Interviewer: The target is protein-L-isoaspartate O-methyltransferase from Chromatiales, an enzyme that takes part in repairing damaged proteins; the chain shown may be one domain of it. The binder is a 65-residue minibinder.
Target sequence: MMAFDTERARFNMVEQQIRPWDVLDKRVLDTLFKIPREQFVPAEQRQFAFSDTALPIGHGETMLPPVVEGRILQSLAVAPNERVLEIGTGSGFFTACLAHLGQSVHSVDIHPDFTQSAAEKLAELNIDRVVLETGDAVNGWASNERFDVIVLTGAVQRIPESYRQQLNVGGRLFAIVGSEQNMSGIMITRQANDQFDTQNLFETHTRYLKGAEPKPQFSFA
Starting design: LRHKYSRLFERYPDLYDDAERTAKEYIREGKSMKEFVNYMLDLYGIDQYEQDAVNFLVALYLHYA

Predicted structure:
């Protein structure tokens, strides 16, 4: 039986899947090499940690595929002095990448087992610039803080206004936005206190953040 | 999936239909994604580092799971 070569698979993920999809930022590619994605994937799925698919992580939630993660990180252009808010901690992999790129990360997930397991994984990797909180943040996260980068890792039908107002000037917010049939990666940049620019970056699809799902339509029968 | 992996199906013309049938069977029998993917790779003699094949098989299993 041929042993699985993790380092070959990681190289292939970055150089043969992510880079060809126009992810060229050296800091982003180096981060995806450095952070051990396989340690954030459920044990029964570790052979497939480097597959460009949305692997399930529990509660009906999935990881973002590696190409999507690379494109998000490149678009956000997180600088070493920048503070990041992440909504949807999930496995903690993207959280670790953000922490590697920026100054600090505040990450929120509605599922307490996700924040607990992410804390354990980050501690094993000696990543200590992360604050993890459990709570429902689909419509906003009550904080007096502003951030340079905000990322929603699950889809929404529209971006909550409170998150736009929590951006510092020059700050960027990324979210996957739309209906189940038509979603796009959207970036909002705060140009000035009352001026926001919105860009449609790429087509993609992911699961909605819990609570952001479209409501079923009823008809009288 | 058929369109996204069209080059894969040029190399392995029967793969899509065989994999779809097998994935449904594996899921019905409670067999794992690892068992399914390894079975299909072995059946077609596909290298586990042929990324498009692995990506297709994982995506297909998850679609029916």
């Amino acid at each position: 039986m041929m042993a699985f070569d993790t380092e070959r698979a990681r190289f292939n993920m970055v150089e043969q899947q992510i880079r060809p999809w126009d992810v060229l930022d050296k800091r982003v590619l180096d981060t995806l090499f450095k952070i051990p994605r396989e340690q954030f994937v459920p044990a029964e799925q570790r052979q497939f940690a480097f597959s460009d698919t949305a692997l399930p992580i529990g509660h009906g939630e999935t990881m973002l595929p590696p190409v999507v993660e690379g494109r998000i990180l490149q678009s956000l252009a997180v600088a070493p002095n920048e503070r990041v808010l992440e909504i949807g901690t999930g496995s903690g992999f993207f959280t670790a990448c953000l922490a590697h790129l920026g100054q600090s990360v505040h990450s929120v997930d509605i599922h307490p087992d996700f924040t607990q397991s992410a804390a354990e994984k980050l501690a094993e990797l000696n990543i200590d610039r992360v604050v993890l909180e459990t709570g429902d943040a689909v419509n906003g996260w009550a904080s007096n803080e502003r951030f340079d980068v905000i990322v929603l890792t699950g889809a929404v039908q529209r971006i909550p206004e409170s998150y736009r107002q929590q951006l510092n000037v020059g700050g960027r917010l990324f979210a996957i936005v739309g209906s189940e049939q038509n979603m796009s990666g959207i970036m909002i940049t705060r140009q000035a206190n009352d001026q926001f620019d919105t860009q449609n970056l790429f087509e993609t699809h992911t699961r909605y953040l819990k609570g952001a799902e479209p409501k079923p339509q009823f008809s009288f029968a | 999936l058929r369109h996204k992996y069209s080059r894969l199906f040029e190399r392995y013309p029967d793969l899509y239909d065989d994999a779809e049938r097998t994935a449904k069977e594996y899921i019905r029998e409670g067999k794992s994604m690892k068992e399914f993917v390894n079975y299909m790779l072995d059946l077609y003699g596909i290298d586990q580092y042929e990324q498009d094949a692995v990506n297709f098989l994982v995506a297909l299993y998850l679609h029916y799971a």
How does the starting design sit?

Designer: It sits against the target's N-terminal stretch, from Met2 through the helix carrying Arg8, Asn12 and Gln17, and against the loop from Gln45 to Pro56. On the binder's third helix, Met33, Lys34 and Val37 pack on target Phe48, and Asn38 hydrogen-bonds to Gln47. In the next loop, Tyr49 meets Asp5 and Arg8. On the fourth helix, Gln51 packs on Asn12 and Gln17, Asn55 hydrogen-bonds around Gln17, Ser51 and Asp52, Val58 covers Phe48 and Thr53, and Leu62 reaches Leu55 and Pro56. Nobody has made or tested any binder discussed here: the structures and the effects on binding are all predictions.

Interviewer: Tighter or looser binding after Gln48Glu and Leu62Met?

Designer: In the template, Gln48 sits in the loop, only grazing the target near Met2 to Phe4, while Leu62 packs on Leu55 and Pro56. Looser, the prediction says, and by a wide margin. The model no longer settles on a placement, so there are no new contacts to read. The added negative charge at 48 may be unwelcome, but the two edits can't be separated.

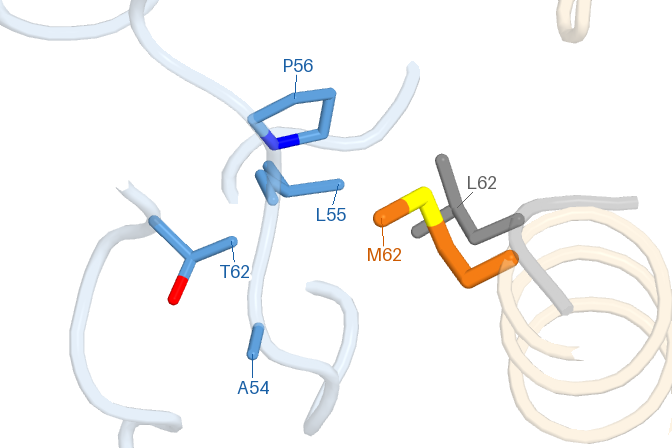
Leu62Met, with the old side chain in gray, the new one in orange and target residues Ala54, Leu55, Pro56 and Thr62 in blue. Dashes in these pictures mark polar contacts in a single prediction; the discussion ignores those that don't recur across predictions.

Interviewer: Would the Lys34Arg and Gln51Arg variant outcompete the template?

Designer: Lys34 packs on Phe48 from the third helix; Gln51, at the start of the fourth, packs on Asn12 and Gln17. No, it would plausibly lose. In the model, Arg34 still packs on Phe48. Arg51 bonds to the backbone of Gln16 and packs on Gln16 and Gln17, but leaves Asn12. That lost contact may matter, though either edit could be responsible.

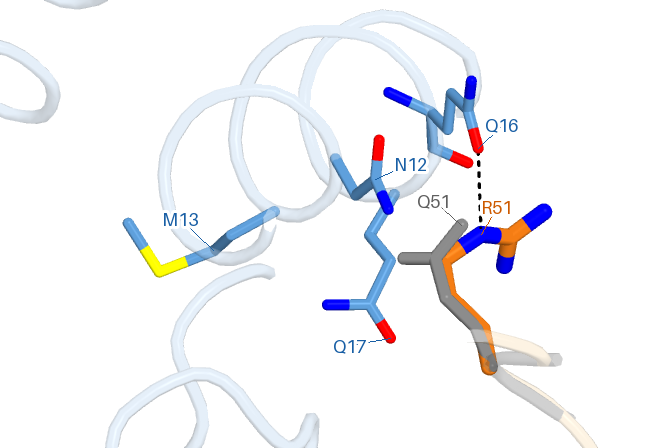
Gln51Arg beside target residues Asn12, Met13, Gln16 and Gln17.

Interviewer: After Lys34Asp and Tyr49Ser, how well does this binder bind?

Designer: Here Lys34 gives up its place on Phe48, and the loop residue Tyr49 gives up its packing on Asp5 and Arg8 and its hydrogen bond to Asp5's backbone. Probably much less well than before. No reliable pose emerges. Serine has no ring to cover Arg8, which probably hurts, but the charge reversal at 34 comes along with it.

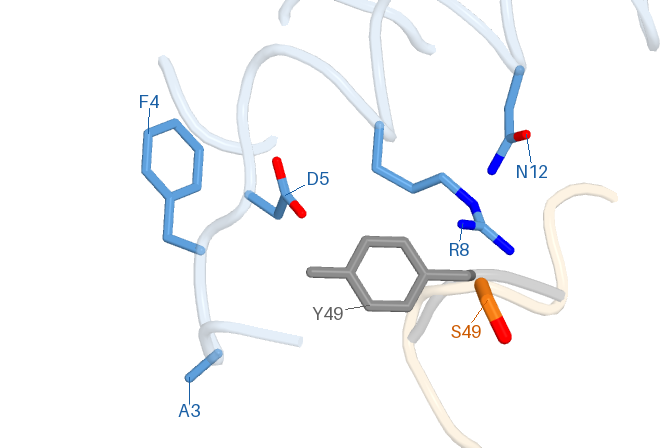
Tyr49Ser beside target residues Ala3, Phe4, Asp5, Arg8 and Asn12.

Interviewer: Tighter or looser binding after Val37Ala and Val58Lys?

Designer: Both valines touch Phe48, Val37 from the third helix and Val58 from the fourth, where it also packs on Thr53. Looser, and heavily so, by the prediction. The variant has no dependable placement. A charged lysine is a poor match for the greasy face of Phe48, and alanine is smaller than valine; either could contribute.

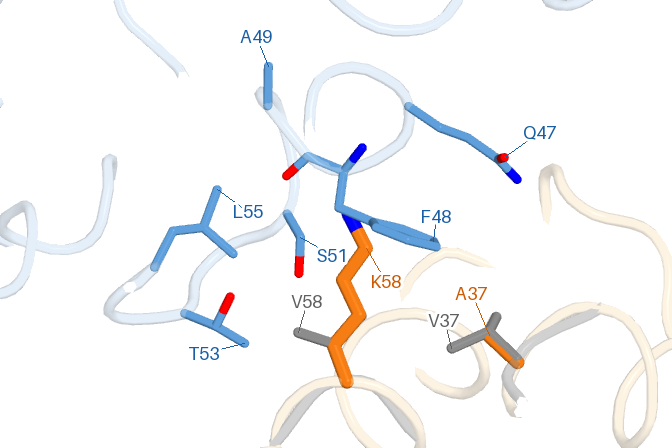
Val58Lys and Val37Ala, laid onto the earlier design's pose, with target residues Gln47, Phe48, Ala49, Ser51, Thr53 and Leu55.

Interviewer: Would the Lys4Arg and Gln51Tyr variant outcompete the template?

Designer: Lys4, on the first helix, has no steady contact with the target. Gln51 packs on Asn12 and Gln17. Yes, plausibly it would, so both edits carry forward into the new template. Tyr51 keeps Asn12 and Gln17 and adds Phe50 and Ser51. Its larger aromatic ring probably explains the gain, since Arg4 still touches nothing steadily, but no variant tests it alone.

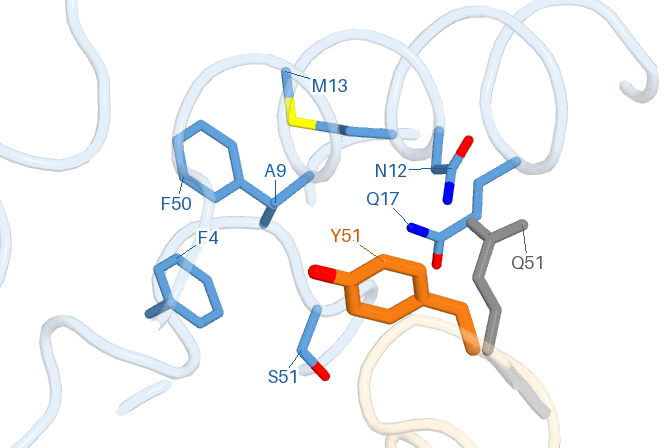
Gln51Tyr beside target residues Phe4, Ala9, Asn12, Met13, Gln17, Phe50 and Ser51.

Interviewer: After Met33Thr and Tyr49Thr, how well does this binder bind?

Designer: Met33 packs on Gln45 and Phe48. Tyr49 now packs on Phe4 as well as Asp5 and Arg8, and still bonds to Asp5's backbone. Probably far less well than before, so the template stays. The model can't place this variant with confidence. Threonine is smaller than either residue it replaces, so lost packing is a likely cause, at one site or both.

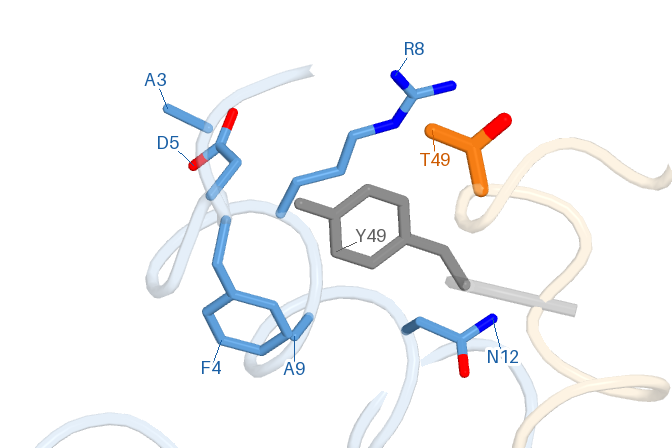
Tyr49Thr beside target residues Ala3, Phe4, Asp5, Arg8, Ala9 and Asn12.

Interviewer: Tighter or looser binding after Lys34Arg and Asp47Tyr?

Designer: Lys34 is the residue on Phe48, and Asp47, in the loop, forms a salt bridge with the target's Arg8. Looser, as predicted. Arg34 keeps Phe48 and gains a bond to the backbone of Glu44, while Tyr47 packs on Arg8 and hydrogen-bonds to it. Losing the opposite charge facing Arg8 may outweigh those additions.

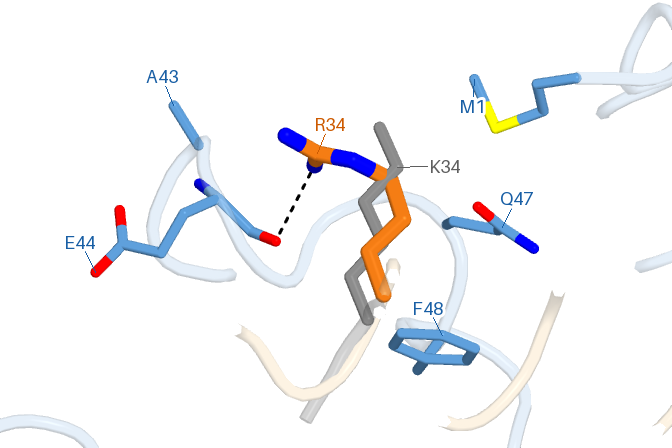
Lys34Arg beside target residues Met1, Ala43, Glu44, Gln47 and Phe48.

Interviewer: Would the Asn38Gln and Tyr51Glu variant outcompete the template?

Designer: Asn38 hydrogen-bonds to Gln47, and Tyr51 packs on Asn12, Gln17, Phe50 and Ser51. No, plausibly it would lose badly. The predicted pose falls apart, leaving no contacts to compare. Glutamate swaps an aromatic ring for a charge next to Phe50, a likely cost, though the longer side chain at 38 may also play a part.

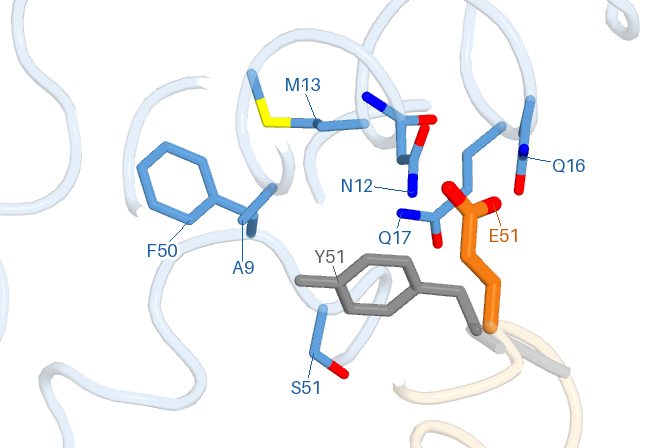
Tyr51Glu, laid onto the earlier design's pose, with target residues Ala9, Asn12, Met13, Gln16, Gln17, Phe50 and Ser51.

Interviewer: After Asp47Trp and Tyr51Asn, how well does this binder bind?

Designer: These edits replace the salt bridge to Arg8 and the ring packed across Asn12, Gln17, Phe50 and Ser51. Probably much less well than before. This time there is a pose to read: Trp47 finds no steady contact, Asn51 packs only on Gln17, and Tyr49 loses its packing on Asp5. The missing charge and the missing ring both fit the drop.

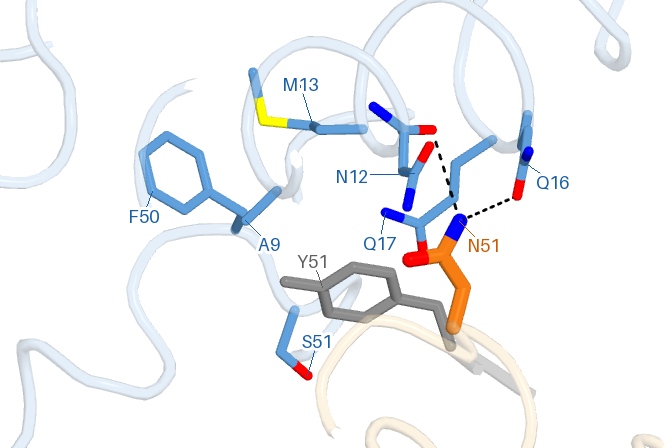
Tyr51Asn beside target residues Ala9, Asn12, Met13, Gln16, Gln17, Phe50 and Ser51.

Interviewer: Tighter or looser binding after Asp47Gln and Asn55His?

Designer: Asp47 pairs with Arg8. Asn55, on the fourth helix, hydrogen-bonds to Gln17, Ser51 and the backbone of Asp52, and packs on Asp52. Looser, by a large predicted margin. No trustworthy pose remains. Glutamine is neutral, so it can't keep the salt bridge, and histidine's bulkier ring may not suit asparagine's place. The shares are unknown.

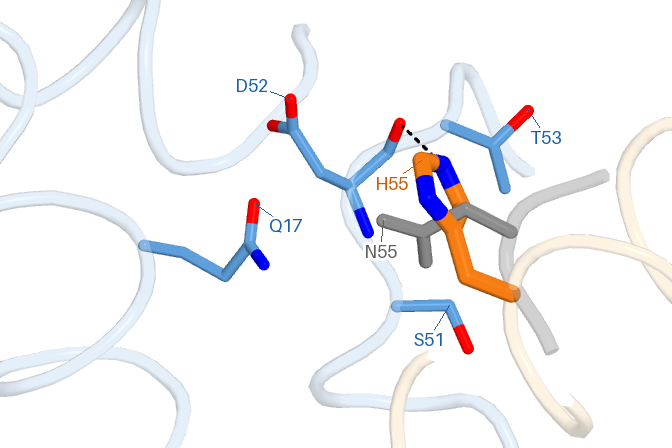
Asn55His beside target residues Gln17, Ser51, Asp52 and Thr53.

Interviewer: Would the Val54His and Asn55Gln variant outcompete the template?

Designer: Val54 only grazes Phe48; its neighbor Asn55 holds that same set of hydrogen bonds. No, plausibly it would lose by a lot. The model offers no firm placement. Glutamine has the same amide as asparagine on a longer chain, so size may matter at 55, but the histidine at 54 clouds the reading.

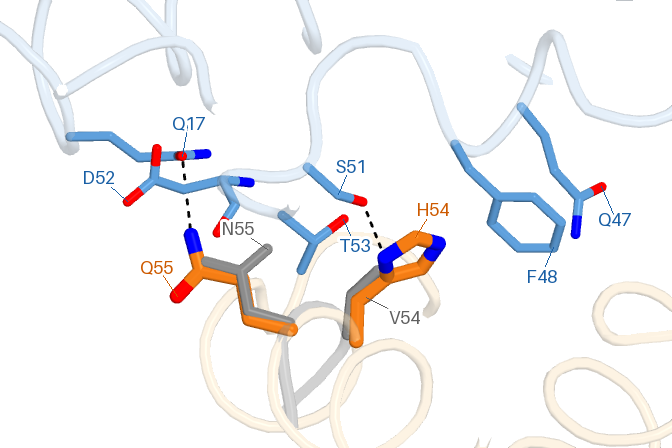
Asn55Gln and Val54His beside target residues Gln17, Gln47, Phe48, Ser51, Asp52 and Thr53.

Interviewer: After Val37Glu and Tyr51Ser, how well does this binder bind?

Designer: Val37 packs on Phe48, and Tyr51 on Asn12, Gln17, Phe50 and Ser51. Probably far less well than before. The binder's position is no longer predicted with any certainty. A charge against Phe48 and a tiny side chain in place of the ring are both plausible causes.

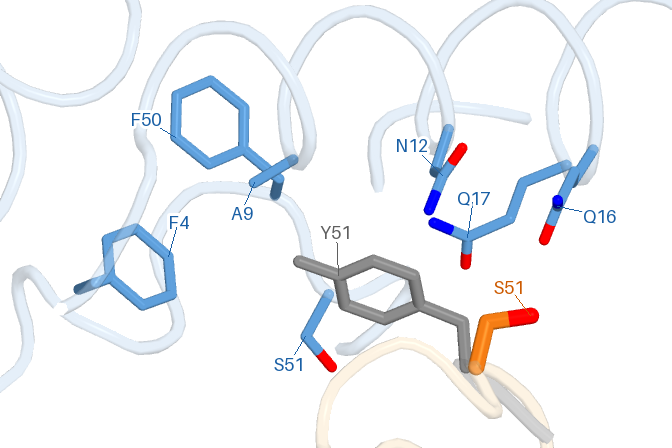
Tyr51Ser, laid onto the earlier design's pose, with target residues Phe4, Ala9, Asn12, Gln16, Gln17, Phe50 and Ser51.

Interviewer: Tighter or looser binding after Met33Ile and Tyr49Phe?

Designer: Met33 touches Gln45 and Phe48; Tyr49 packs on Phe4, Asp5 and Arg8 and bonds to Asp5's backbone. Much looser, the prediction says. Ile33 keeps only Phe48. Phe49 packs on Arg8 and Ala9 but has no hydroxyl, so the bond to Asp5 is gone. Tyr51 gains a hydrogen bond to Asn12, which evidently doesn't make up the difference. The lost hydroxyl is a likely factor, not an isolated one.

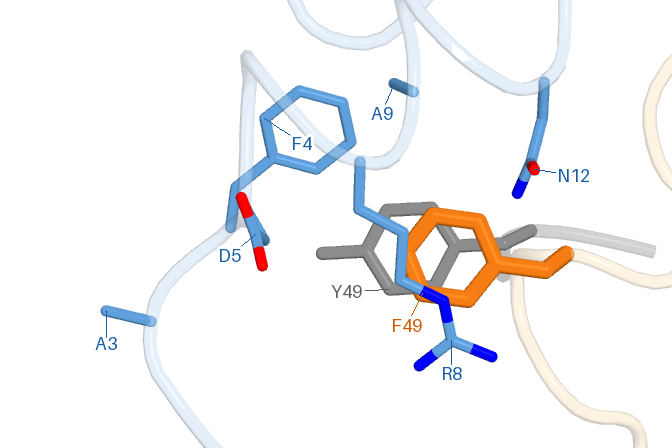
Tyr49Phe beside target residues Ala3, Phe4, Asp5, Arg8, Ala9 and Asn12.

Interviewer: Would the Arg28Glu and Val37Ile variant outcompete the template?

Designer: Arg28, on the second helix, has no steady target contact, and Val37 packs on Phe48. No, plausibly it would lose. Yet Glu28 also touches nothing steadily, and Ile37 still packs on Phe48. The contacts don't explain the result.

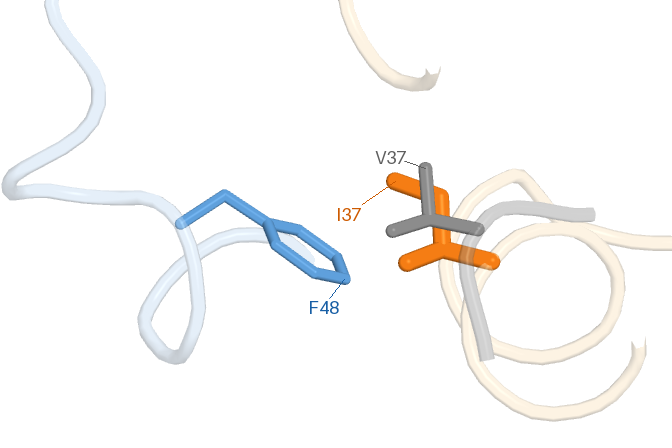
Val37Ile beside target residue Phe48.

Interviewer: After Leu1Met and Ala59Asp, how well does this binder bind?

Designer: Leu1, at the chain's start, makes no steady contact, and Ala59, on the fourth helix, just brushes Thr53. Probably better than before, so both edits join the template. Met1 and Asp59 touch no more than their predecessors did. Tyr51 now also packs on Ala9, but why these edits would cause that isn't clear from the contacts.

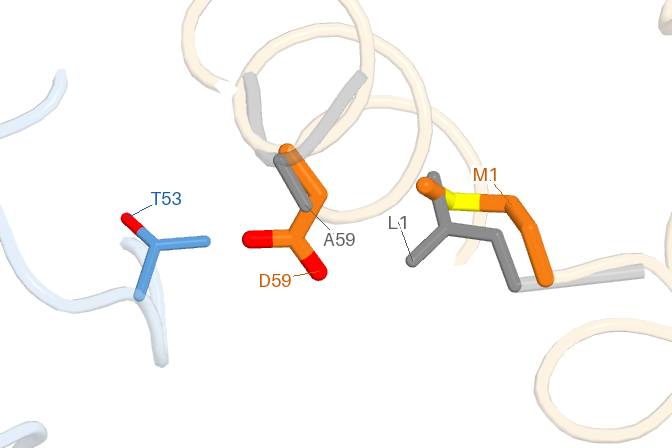
Ala59Asp and Leu1Met, with target residue Thr53.

Interviewer: Tighter or looser binding after Asp14Glu and Asp42Glu?

Designer: Asp14, on the second helix, and Asp42, on the third, both lack steady target contacts. Neither, really: the prediction has the two about level, and the template stays. The glutamates make no steady contacts either. Each edit keeps its negative charge, which fits so small an effect.

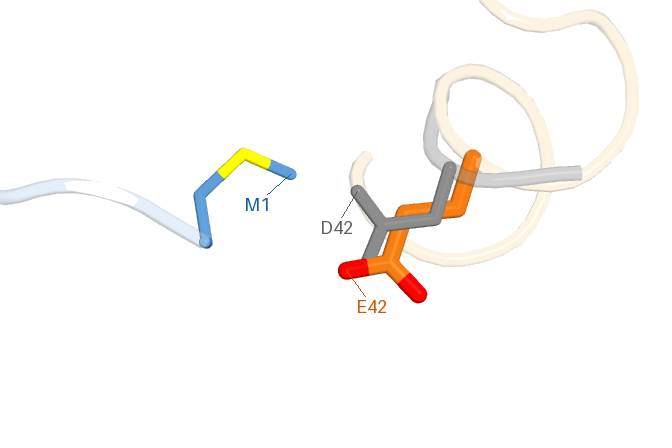
Asp42Glu beside target residue Met1.

Interviewer: Would the Gln48Asp and Asn55His variant outcompete the template?

Designer: Gln48 lies lightly near Met2 to Phe4 and Gln47. Asn55 keeps its hydrogen bonds to Gln17, Ser51 and Asp52's backbone, and packs on Asp52 and Thr53. No, plausibly it would lose heavily. No pose holds up. Histidine can't offer asparagine's compact amide, a likely cost, but the new charge at 48 could contribute too.

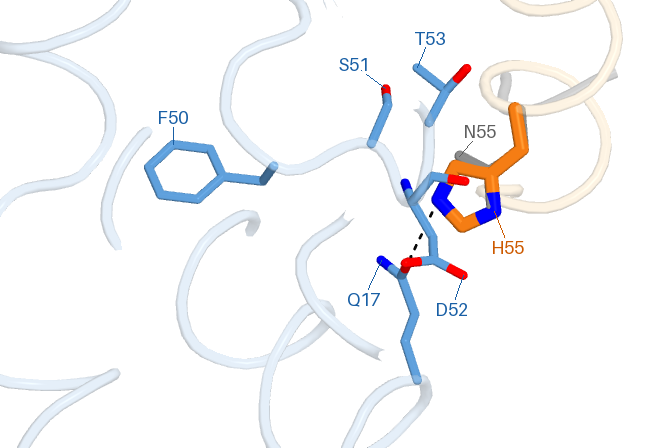
Asn55His beside target residues Gln17, Phe50, Ser51, Asp52 and Thr53.

Interviewer: Which design stands at the end?

Designer: The template carrying Leu1Met, Lys4Arg, Gln51Tyr and Ala59Asp, predicted to bind far better than the starting design.
Final design: MRHRYSRLFERYPDLYDDAERTAKEYIREGKSMKEFVNYMLDLYGIDQYEYDAVNFLVDLYLHYA

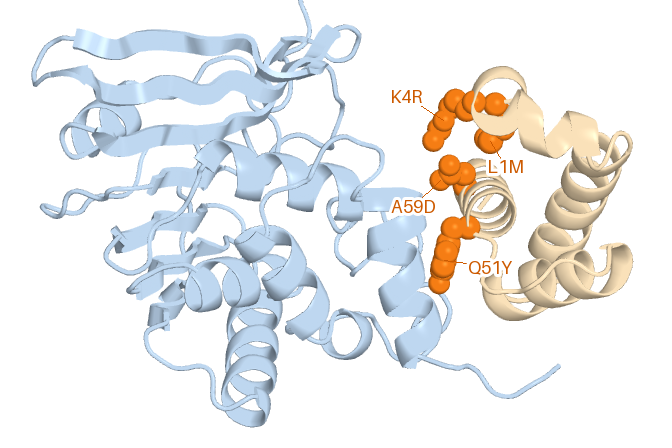
The whole final complex, target in pale blue and binder in pale orange, with the side chains that differ from the start as orange spheres.

Interviewer: So what does this target want from a binder?

Designer: The predictions favor a greasy cluster over the target's Phe48: Met33, Val37 and Val58, with Lys34 alongside. Charge at 37 or 58 looks risky, and even arginine at 34 appears only in weaker variants. Leu62 extends the packing to Pro56.

Position 51 favors a large aromatic. Tyrosine spans Ala9, Asn12, Gln17, Phe50 and Ser51, while arginine, glutamate, asparagine and serine all come with losses. Position 49 seems to need tyrosine's ring and hydroxyl together: serine and threonine lack the ring, and phenylalanine lacks the hydroxyl.

Among polar positions, Asp47 supplies the negative charge facing Arg8. Asn55 seems to need its compact amide, as histidine and glutamine both accompany large losses. Asn38 is best kept for Gln47, on thinner evidence, and acids at 48 are best avoided.

All of this stays provisional, because every variant pairs two edits. Positions away from the contacts can be neutral, as 14 and 42 are together, or can matter for reasons the contacts don't show.